Designing a nanobody against an HTH-like domain-containing protein

The binder covers a mostly helical surface on an HTH-like domain-containing protein from Alphaproteobacteria. Alanine, methionine and leucine lie there among charged and polar side chains, and a neighbouring loop contributes an aspartate.

Target sequence: MRLEDAAKALRAMYDDPATGKAVSIHLFGIRYADSLKGMPLEEIVIRAGLPKSYQTEVRKGINLARHVVEK

Starting nanobody (VHH) sequence: QVQLVEYGGGSVQAGGYLRLSCVASGSSIDYLDMGWYRQAPGKERELVASITIGLPANYADSVKGRFTISRDNAKNTVYLQMNSLKPEDTAVYYCAAKTPLRREYDYWGQGTQVTVSS

Predicted structure:
Amino acid sequence: MRLEDAAKALRAMYDDPATGKAVSIHLFGIRYADSLKGMPLEEIVIRAGLPKSYQTEVRKGINLARHVVEK
Amino acid sequence: QVQLVEYGGGSVQAGGYLRLSCVASGSSIDYLDMGWYRQAPGKERELVASITIGLPANYADSVKGRFTISRDNAKNTVYLQMNSLKPEDTAVYYCAAKTPLRREYDYWGQGTQVTVSS
Repeated sequence: MRLEDAAKALRAMYDDPATGKAVSIHLFGIRYADSLKGMPLEEIVIRAGLPKSYQTEVRKGINLARHVVEK
Repeated sequence: QVQLVEYGGGSVQAGGYLRLSCVASGSSIDYLDMGWYRQAPGKERELVASITIGLPANYADSVKGRFTISRDNAKNTVYLQMNSLKPEDTAVYYCAAKTPLRREYDYWGQGTQVTVSS
């Protein structure tokens, strides 16, 4: 997965009014967990126009992906 | 608001090919999930192909290996390349779009007729 595509996906999910903003970041981590392996999460978050500290929320979503699936 | 307009429908003989286009306006397709649906007379509308941002395209089993969905972000356009067409592919084809966290497609084109004759 390209860095640019990861950032676009995160921004699109973050801006989606269907779900709250904090939950959307966790869902991004869940949906893209396999694709995000080895990728620079801080750079993705910054490219998405989000505070770099939000990379922590992306990691939580990635870790949740081992235990949950999206409905 | 997203508006979708389909182009490229028509009549072809079995074994032929067509390329459908879906031109979007009102929002960039870079940030949307896009899909193609079709509806034959007397049948329910069915998903043919879809693209989710950063993930592989999905296809109905009946079209795998014959149809290809793609996007050209510079033209804000989604394509459906349809090869090895069969009479069973005869339907109205619809372009659809949604935001990534919606479960259902909210934006639809008017549809374009595809007719495949023996």

All structures and binding outcomes here are computed rather than measured. Residues are numbered sequentially along each chain, without an antibody numbering scheme. Each round makes two replacements in the best binder so far, called the template, and is compared with it. Replaced residues always belong to the binder, and their contact partners to the target.

1. The first round makes p.Thr99Lys and p.Leu101Tyr in CDR3. Thr99 hydrogen-bonds to target Asp16, while Leu101 lies against Met13, Asp16, Ser24 and Leu27 and forms a backbone hydrogen bond with Asp16. The variant is predicted to bind far more weakly and is dropped. No reliable complex emerges, perhaps because the larger side chains crowd this patch.

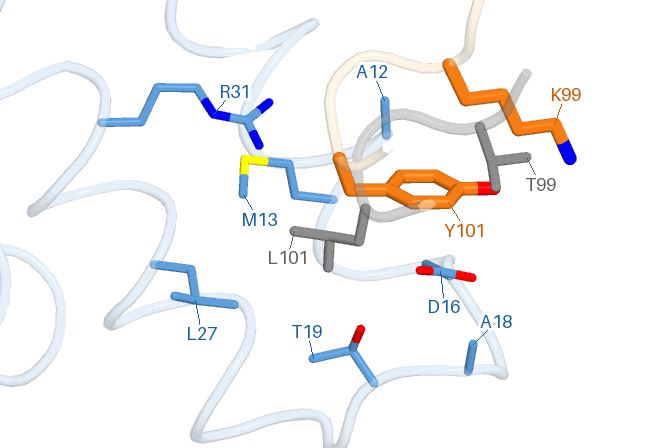
Replacements p.Thr99Lys and p.Leu101Tyr near target Met13, Asp16 and Leu27, with old side chains gray, new ones orange and target residues blue. Dashes in these pictures mark polar contacts in a single prediction; only those that persist from model to model count as bonds in the text.

2. Next come p.Asp33Ala in CDR1 and p.Thr52Asp in CDR2. Asp33 has no consistent partner, and Thr52 only grazes target Arg31 and Tyr32. The predicted effect is positive, and the variant becomes the template. Ala33 stays out of contact, while Asp52 forms a salt bridge with Arg31. Pairing opposite charges plausibly explains the gain, although the alanine may contribute indirectly.

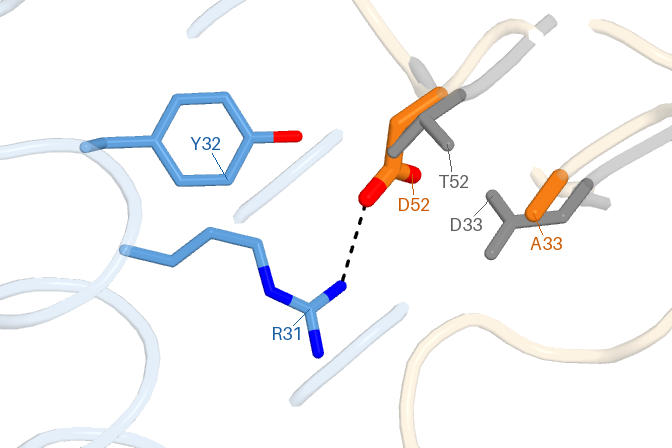
Replacements p.Thr52Asp and p.Asp33Ala, with target Arg31 and Tyr32.

3. This round pairs p.Asp30Gly in CDR1 with p.Glu104Arg in CDR3. Asp30 rests against target Lys8 in a salt bridge, whereas Glu104 makes no lasting contact. The pair is predicted to be tolerated, with binding about unchanged, and the template stays. Gly30 hardly reaches Lys8, and Arg104 finds no partner. The bridge may be worth little, as is common when water competes for both charges.

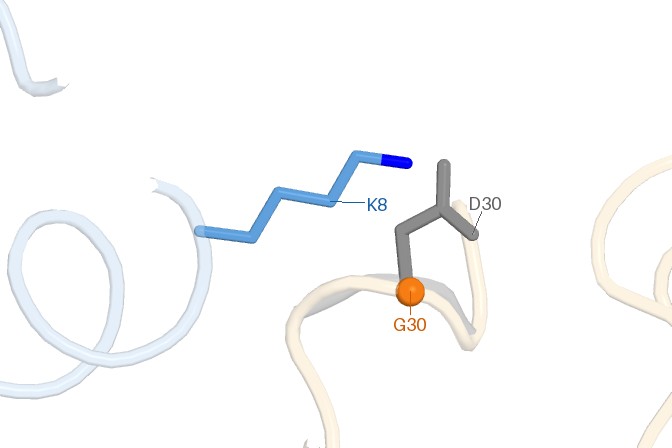
Replacement p.Asp30Gly beside target Lys8.

4. In CDR3, p.Leu101Lys changes the leucine seated against target Met13 and Leu27, and p.Arg102Met changes an arginine touching Ala18. Together they are expected to hurt greatly, and neither is kept. The binder cannot be placed with confidence. One likely cost is bringing a charged lysine into largely nonpolar surroundings, where it would have to shed water.

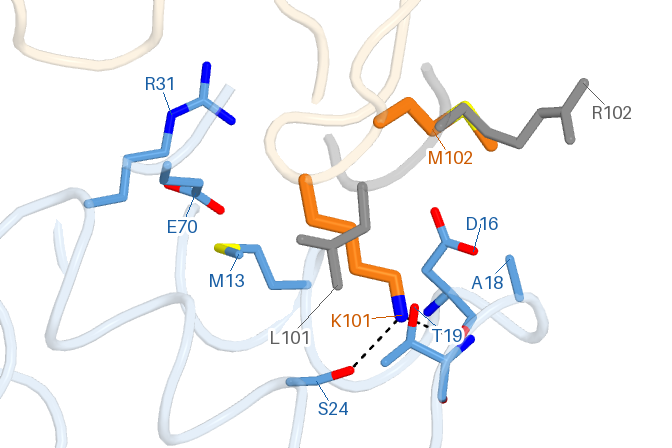
Replacements p.Leu101Lys and p.Arg102Met, with target Met13, Asp16 and Ala18.

5. The replacements are p.Ile53Trp in CDR2 and p.Pro100Asn in CDR3. Ile53 touches target Ala9 and Pro100 covers Ala12 and Met13, with backbone hydrogen bonds to Tyr32 and Arg31, respectively. This is a much poorer predicted binder, so the template stands. Its contacts are uncertain, but tryptophan may fit badly against the helix, and asparagine lacks the ring with which proline restrains a loop.

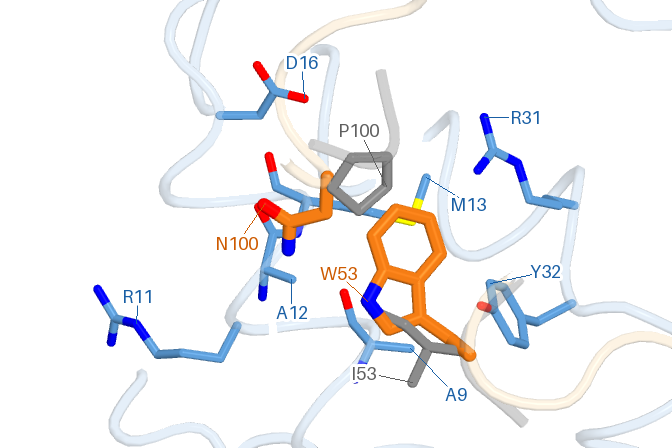
Replacements p.Ile53Trp and p.Pro100Asn, with target Ala9, Ala12, Met13 and Tyr32.

6. Here p.Asp30Gly accompanies p.Ile53Leu, altering the partner of target Lys8 and the residue touching Ala9. The predicted effect is strongly negative, and the variant is discarded. Gly30 skims target Asp5, while Leu53 meets Met1, Asp5 and Tyr32 without its backbone hydrogen bond. Binder Tyr31 gains contacts with Asp5 and Ala9, and binder Asp52 hydrogen-bonds to Tyr32, but in CDR3, Thr99 loses Asp16 and Pro100 loses Ala12. Since Gly30 appears tolerated in round 3, leucine's different branching probably shifts the binder.

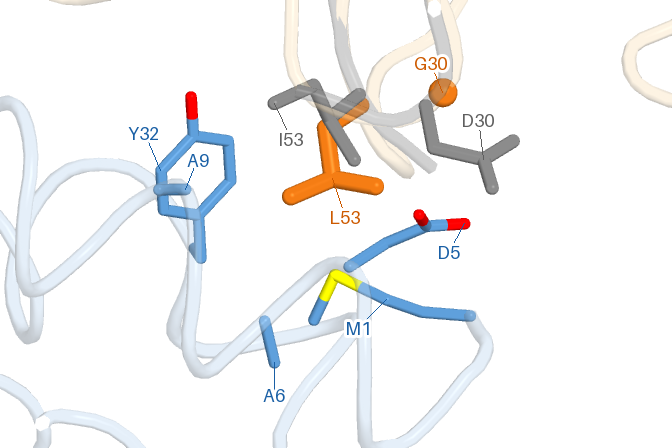
Replacements p.Ile53Leu and p.Asp30Gly, with target Met1, Asp5, Ala9 and Tyr32.

7. With p.Gly54His and p.Pro100Ile, the round changes a CDR2 glycine that brushes target Met1 and Asp5, and the proline over Ala12 and Met13. The combination is predicted to be very damaging and is set aside. No dependable binding arrangement appears. Glycine and proline both have unusual backbone preferences, so either replacement could distort its loop.

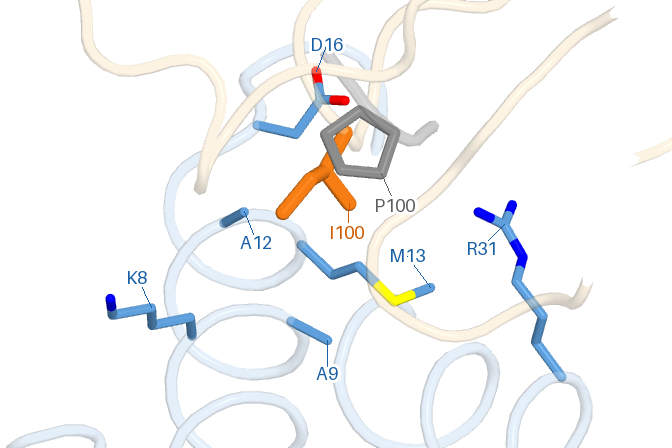
Replacement p.Pro100Ile, with target Ala12, Met13 and Arg31.

8. Replacement p.Asp52Tyr removes the charge paired with target Arg31, while p.Leu101Ile reshapes the side chain against Met13, Ser24 and Leu27. The variant is predicted to bind much more weakly, leaving the template in place. Its position on the target is unresolved. The missing charge, isoleucine's branching closer to the backbone, or both could be responsible.

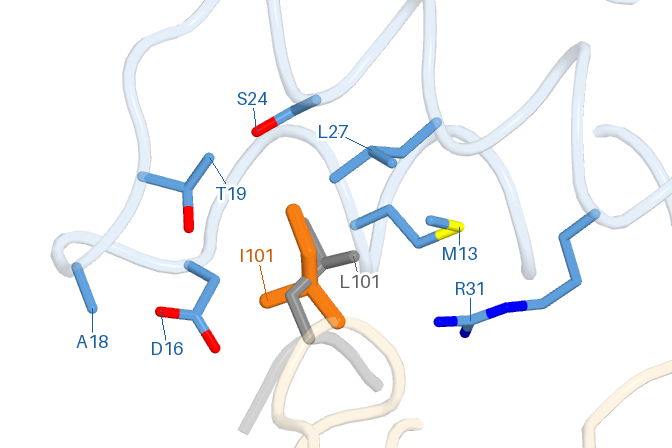
Replacement p.Leu101Ile among target Met13, Asp16, Ser24 and Leu27.

9. CDR3 receives p.Pro100Ile and p.Arg102Tyr, where proline contacts target Ala12 and Met13 and arginine contacts Ala18. These are expected to hurt severely and are not retained. Modelling gives no trustworthy complex. Sharing Ile100 with round 7 suggests that nonpolar bulk cannot substitute for the proline ring, though neither round isolates it.

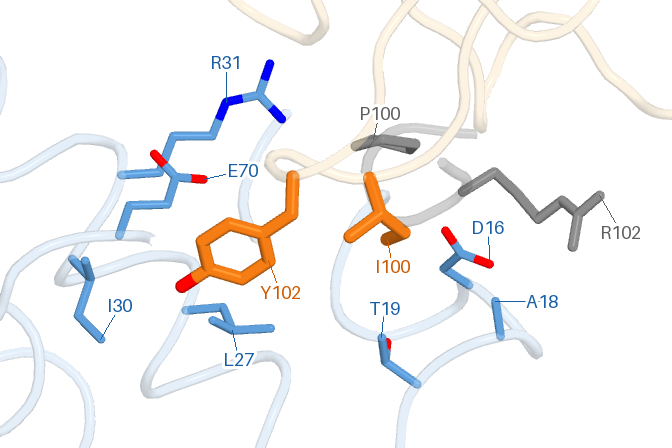
Replacements p.Pro100Ile and p.Arg102Tyr, with target Asp16, Ala18 and Arg31.

10. The round combines p.Tyr31Gln in CDR1 with p.Ile53Asp. In the template, binder Tyr31 lies across target Lys8, Arg11 and Ala12, and Ile53 meets Ala9. A far poorer predicted binder results, and it is dropped. New contacts cannot be assigned, but both replacements remove nonpolar surface that probably helps cover this helix.

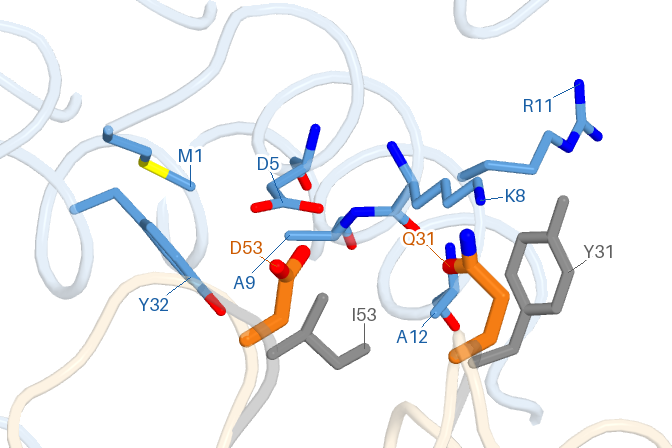
Replacements p.Tyr31Gln and p.Ile53Asp, with target Lys8, Ala9, Arg11 and Ala12.

11. Now p.Ser28Asn in CDR1 joins p.Glu104Arg. Neither original residue consistently touches the target. The variant is predicted to bind more tightly, and both replacements enter the template. Asn28 and Arg104 also lack regular partners, so the contacts do not explain the gain.

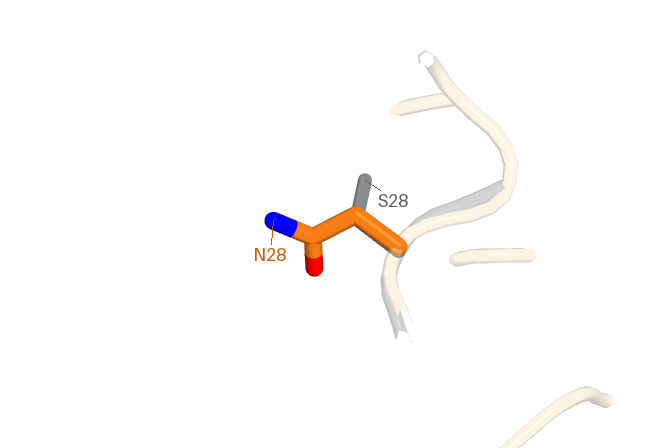
Replacement p.Ser28Asn, with no target residue near enough to draw.

12. CDR2 receives p.Ile53Val and p.Leu55Trp. Ile53 contacts target Ala9, and Leu55 leans on Arg31 and Tyr32. The pair is predicted to be highly damaging, so the template is unchanged. Val53 touches Ala9 and Ala12 but loses the backbone hydrogen bond to Tyr32, Trp55 merely grazes Asp5, and binder Pro100 adds a contact with Asp16. CDR2's reduced hold around target Arg31 and Tyr32 is the likely cost.

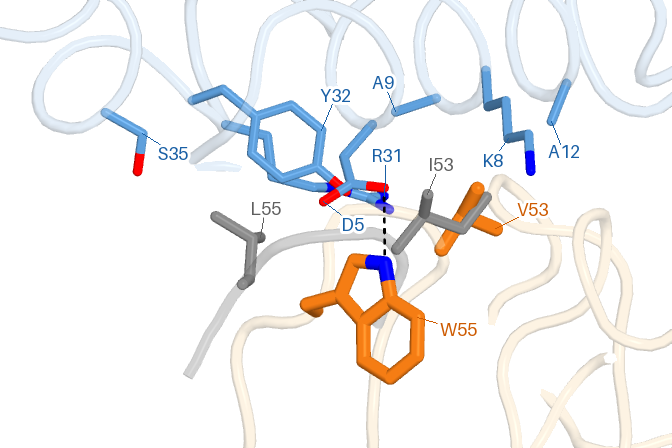
Replacements p.Ile53Val and p.Leu55Trp, with target Asp5, Ala9, Arg31 and Tyr32.

13. This round makes p.Asp30Gly and p.Thr99Ser, at residues that respectively form a salt bridge with target Lys8 and a hydrogen bond with Asp16. The combination is expected to help and becomes the template. Gly30 only skims Lys8, and Ser99 has no persistent partner. Binder Ile53 gains Asp5 and Leu101 gains Thr19, while Leu101 loses its backbone hydrogen bond to Asp16 and Arg102 leaves Ala18. Smaller side chains may let the nonpolar residues settle better, but neither replacement can take sole credit.

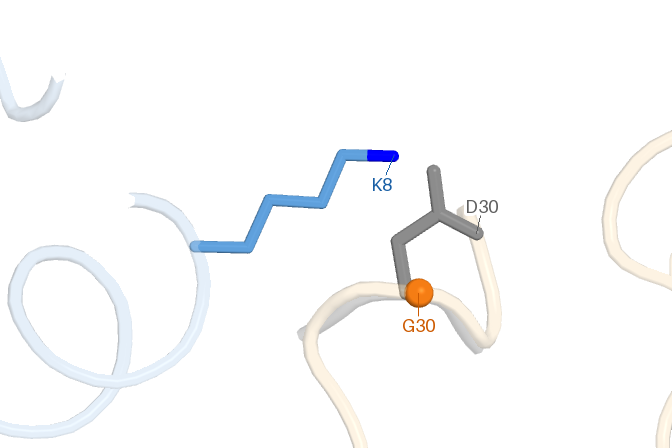
Replacement p.Asp30Gly, shown with target Lys8.

14. The next pair is p.Ile53Leu and p.Leu101Thr. Ile53 now meets target Asp5 and Ala9, and Leu101 sits among Met13, Asp16, Thr19, Ser24 and Leu27. The predicted effect is sharply negative, and neither is carried forward. No clear docking emerges. Both sites may need a particular shape, which even an isomer of the original residue fails to supply.

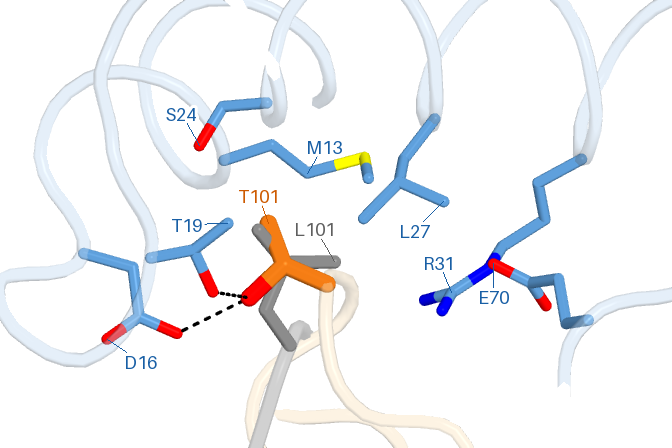
Replacement p.Leu101Thr among target Met13, Thr19, Ser24 and Leu27.

15. Replacements p.Gly30Asn and p.Pro100Arg alter the glycine near target Lys8 and the proline against Ala12 and Met13. This variant is predicted to bind far more weakly and is discarded. Its placement is unreliable. Arginine would free the loop's backbone and bring positive charge near target Arg31, either of which could be costly.

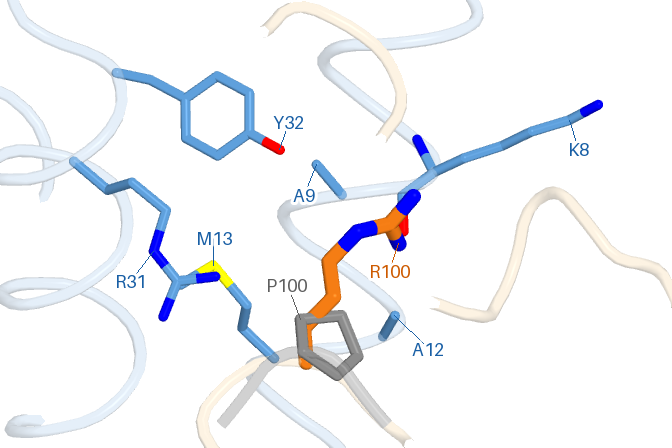
Replacement p.Pro100Arg, with target Ala12, Met13 and Arg31.

16. Aromatic rings arrive through p.Ile53Trp and p.Pro100Phe, at residues covering target Asp5 and Ala9, and Ala12 and Met13, respectively. They are expected to hurt badly, and the template stays. No convincing complex is found. The target's small alanines probably let the binder approach closely, leaving little room for different shapes.

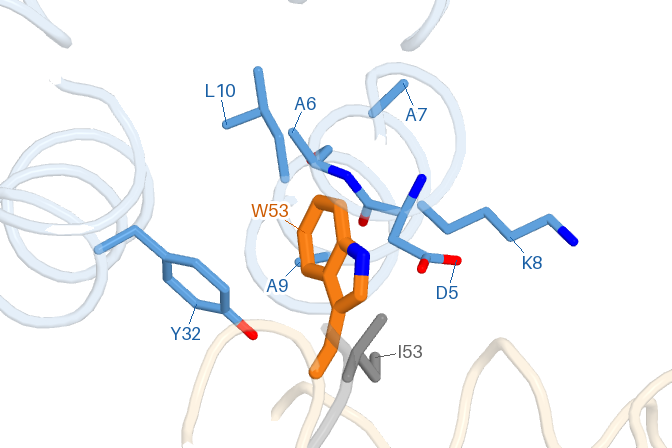
Replacement p.Ile53Trp, with target Asp5, Ala9 and Tyr32.

17. Here p.Gly54His changes the glycine at the edge of target Met1 and Asp5, and p.Leu101Val shortens the side chain reaching Met13 and Leu27. The outcome is a much poorer predicted binder, which is not kept. Its interface is undefined. Valine may fail to match the space leucine occupies, though histidine could also interfere.

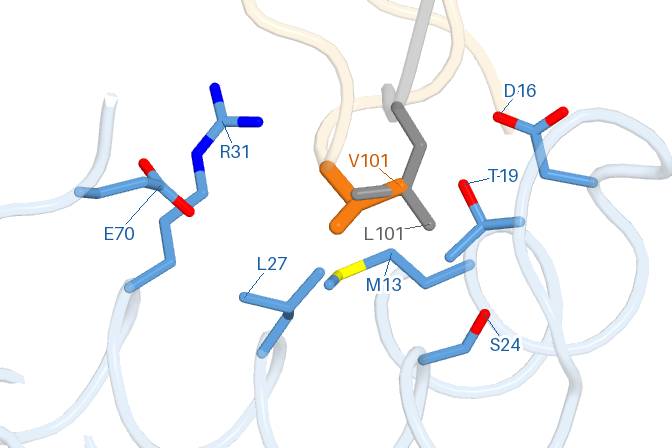
Replacement p.Leu101Val among target Met13, Ser24 and Leu27.

18. The round tests p.Tyr31Leu and p.Leu55Tyr. Binder Tyr31 spans target Lys8, Arg11 and Ala12, while Leu55 rests on Arg31 and Tyr32. The exchange is predicted to be severely damaging and is abandoned. The model settles on no firm arrangement. Leucine may miss the broad contact of a ring at position 31, while position 55 may need leucine's own shape.

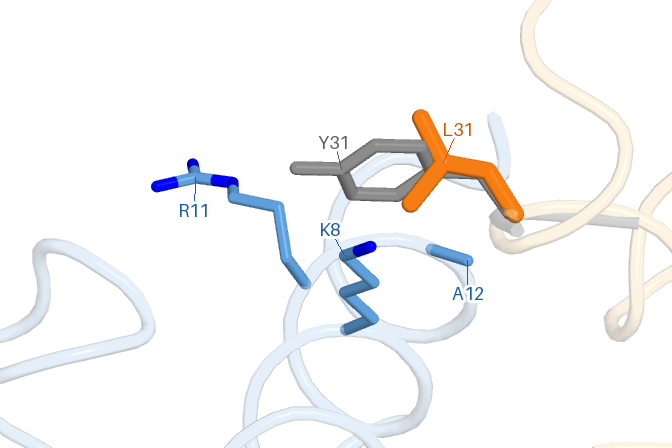
Replacement p.Tyr31Leu, with target Lys8, Arg11 and Ala12.

19. Replacements p.Leu55Ile and p.Leu101Phe change the leucine against target Arg31 and Tyr32 and the one against Met13 and Leu27. The predicted effect is heavily negative, and the template holds. No contacts can be read with confidence. Both new residues are hydrophobic, suggesting that this property alone is insufficient at one or both sites.

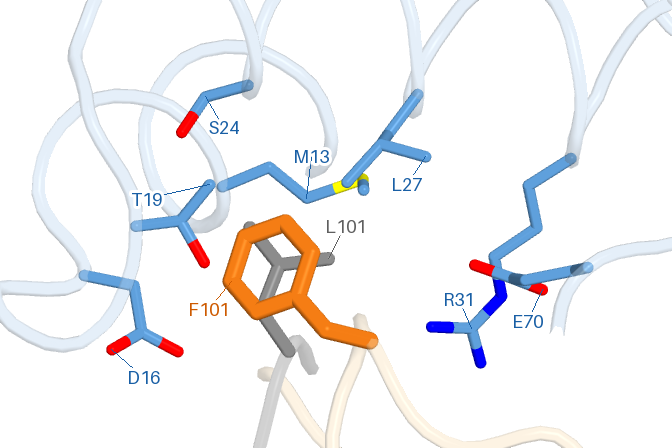
Replacement p.Leu101Phe among target Met13, Thr19, Ser24 and Leu27.

The best design overall is the template from round 13, carrying p.Ser28Asn, p.Asp30Gly, p.Asp33Ala, p.Thr52Asp, p.Thr99Ser and p.Glu104Arg. It is a far better predicted binder than the starting nanobody, and its interface is modelled with confidence.

Final sequence: QVQLVEYGGGSVQAGGYLRLSCVASGSNIGYLAMGWYRQAPGKERELVASIDIGLPANYADSVKGRFTISRDNAKNTVYLQMNSLKPEDTAVYYCAAKSPLRRRYDYWGQGTQVTVSS

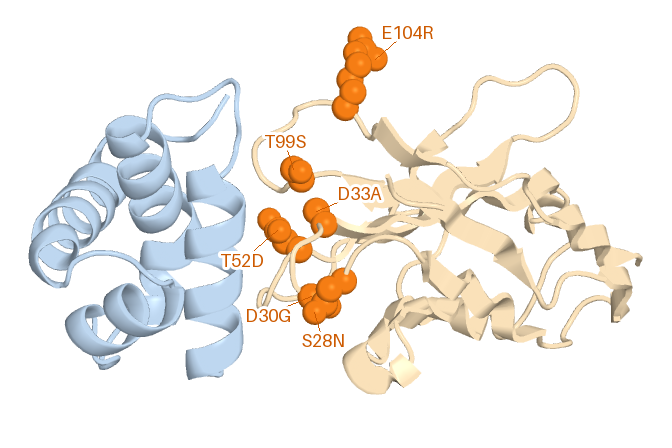
The whole final complex, with the target pale blue, the binder pale orange and side chains that differ from the start as orange spheres.

For this target, the predictions favor closely fitted nonpolar contacts beside a charge pair. Binder position 31 suits a tyrosine across target Lys8, Arg11 and Ala12. CDR2 suits an aspartate at 52 facing target Arg31, an isoleucine at 53 against Asp5 and Ala9, and a leucine at 55 against Arg31 and Tyr32. CDR3 suits a proline at 100 over target Ala12 and Met13, and a leucine at 101 among Met13, Asp16, Thr19, Ser24 and Leu27. Backbone hydrogen bonds link positions 53 and 100 to target Tyr32 and Arg31, while positions 30 and 99 can be small and give up their polar contacts.

The predictions argue against bulky or charged residues at 53, 100 and 101, aromatic rings at 55, and loss of the ring at 31. Even swaps among leucine, isoleucine and valine at 53, 55 and 101 accompany large predicted losses. Because replacements come in pairs, these preferences are inferences, best supported at 53, 100 and 101, where many different pairings agree.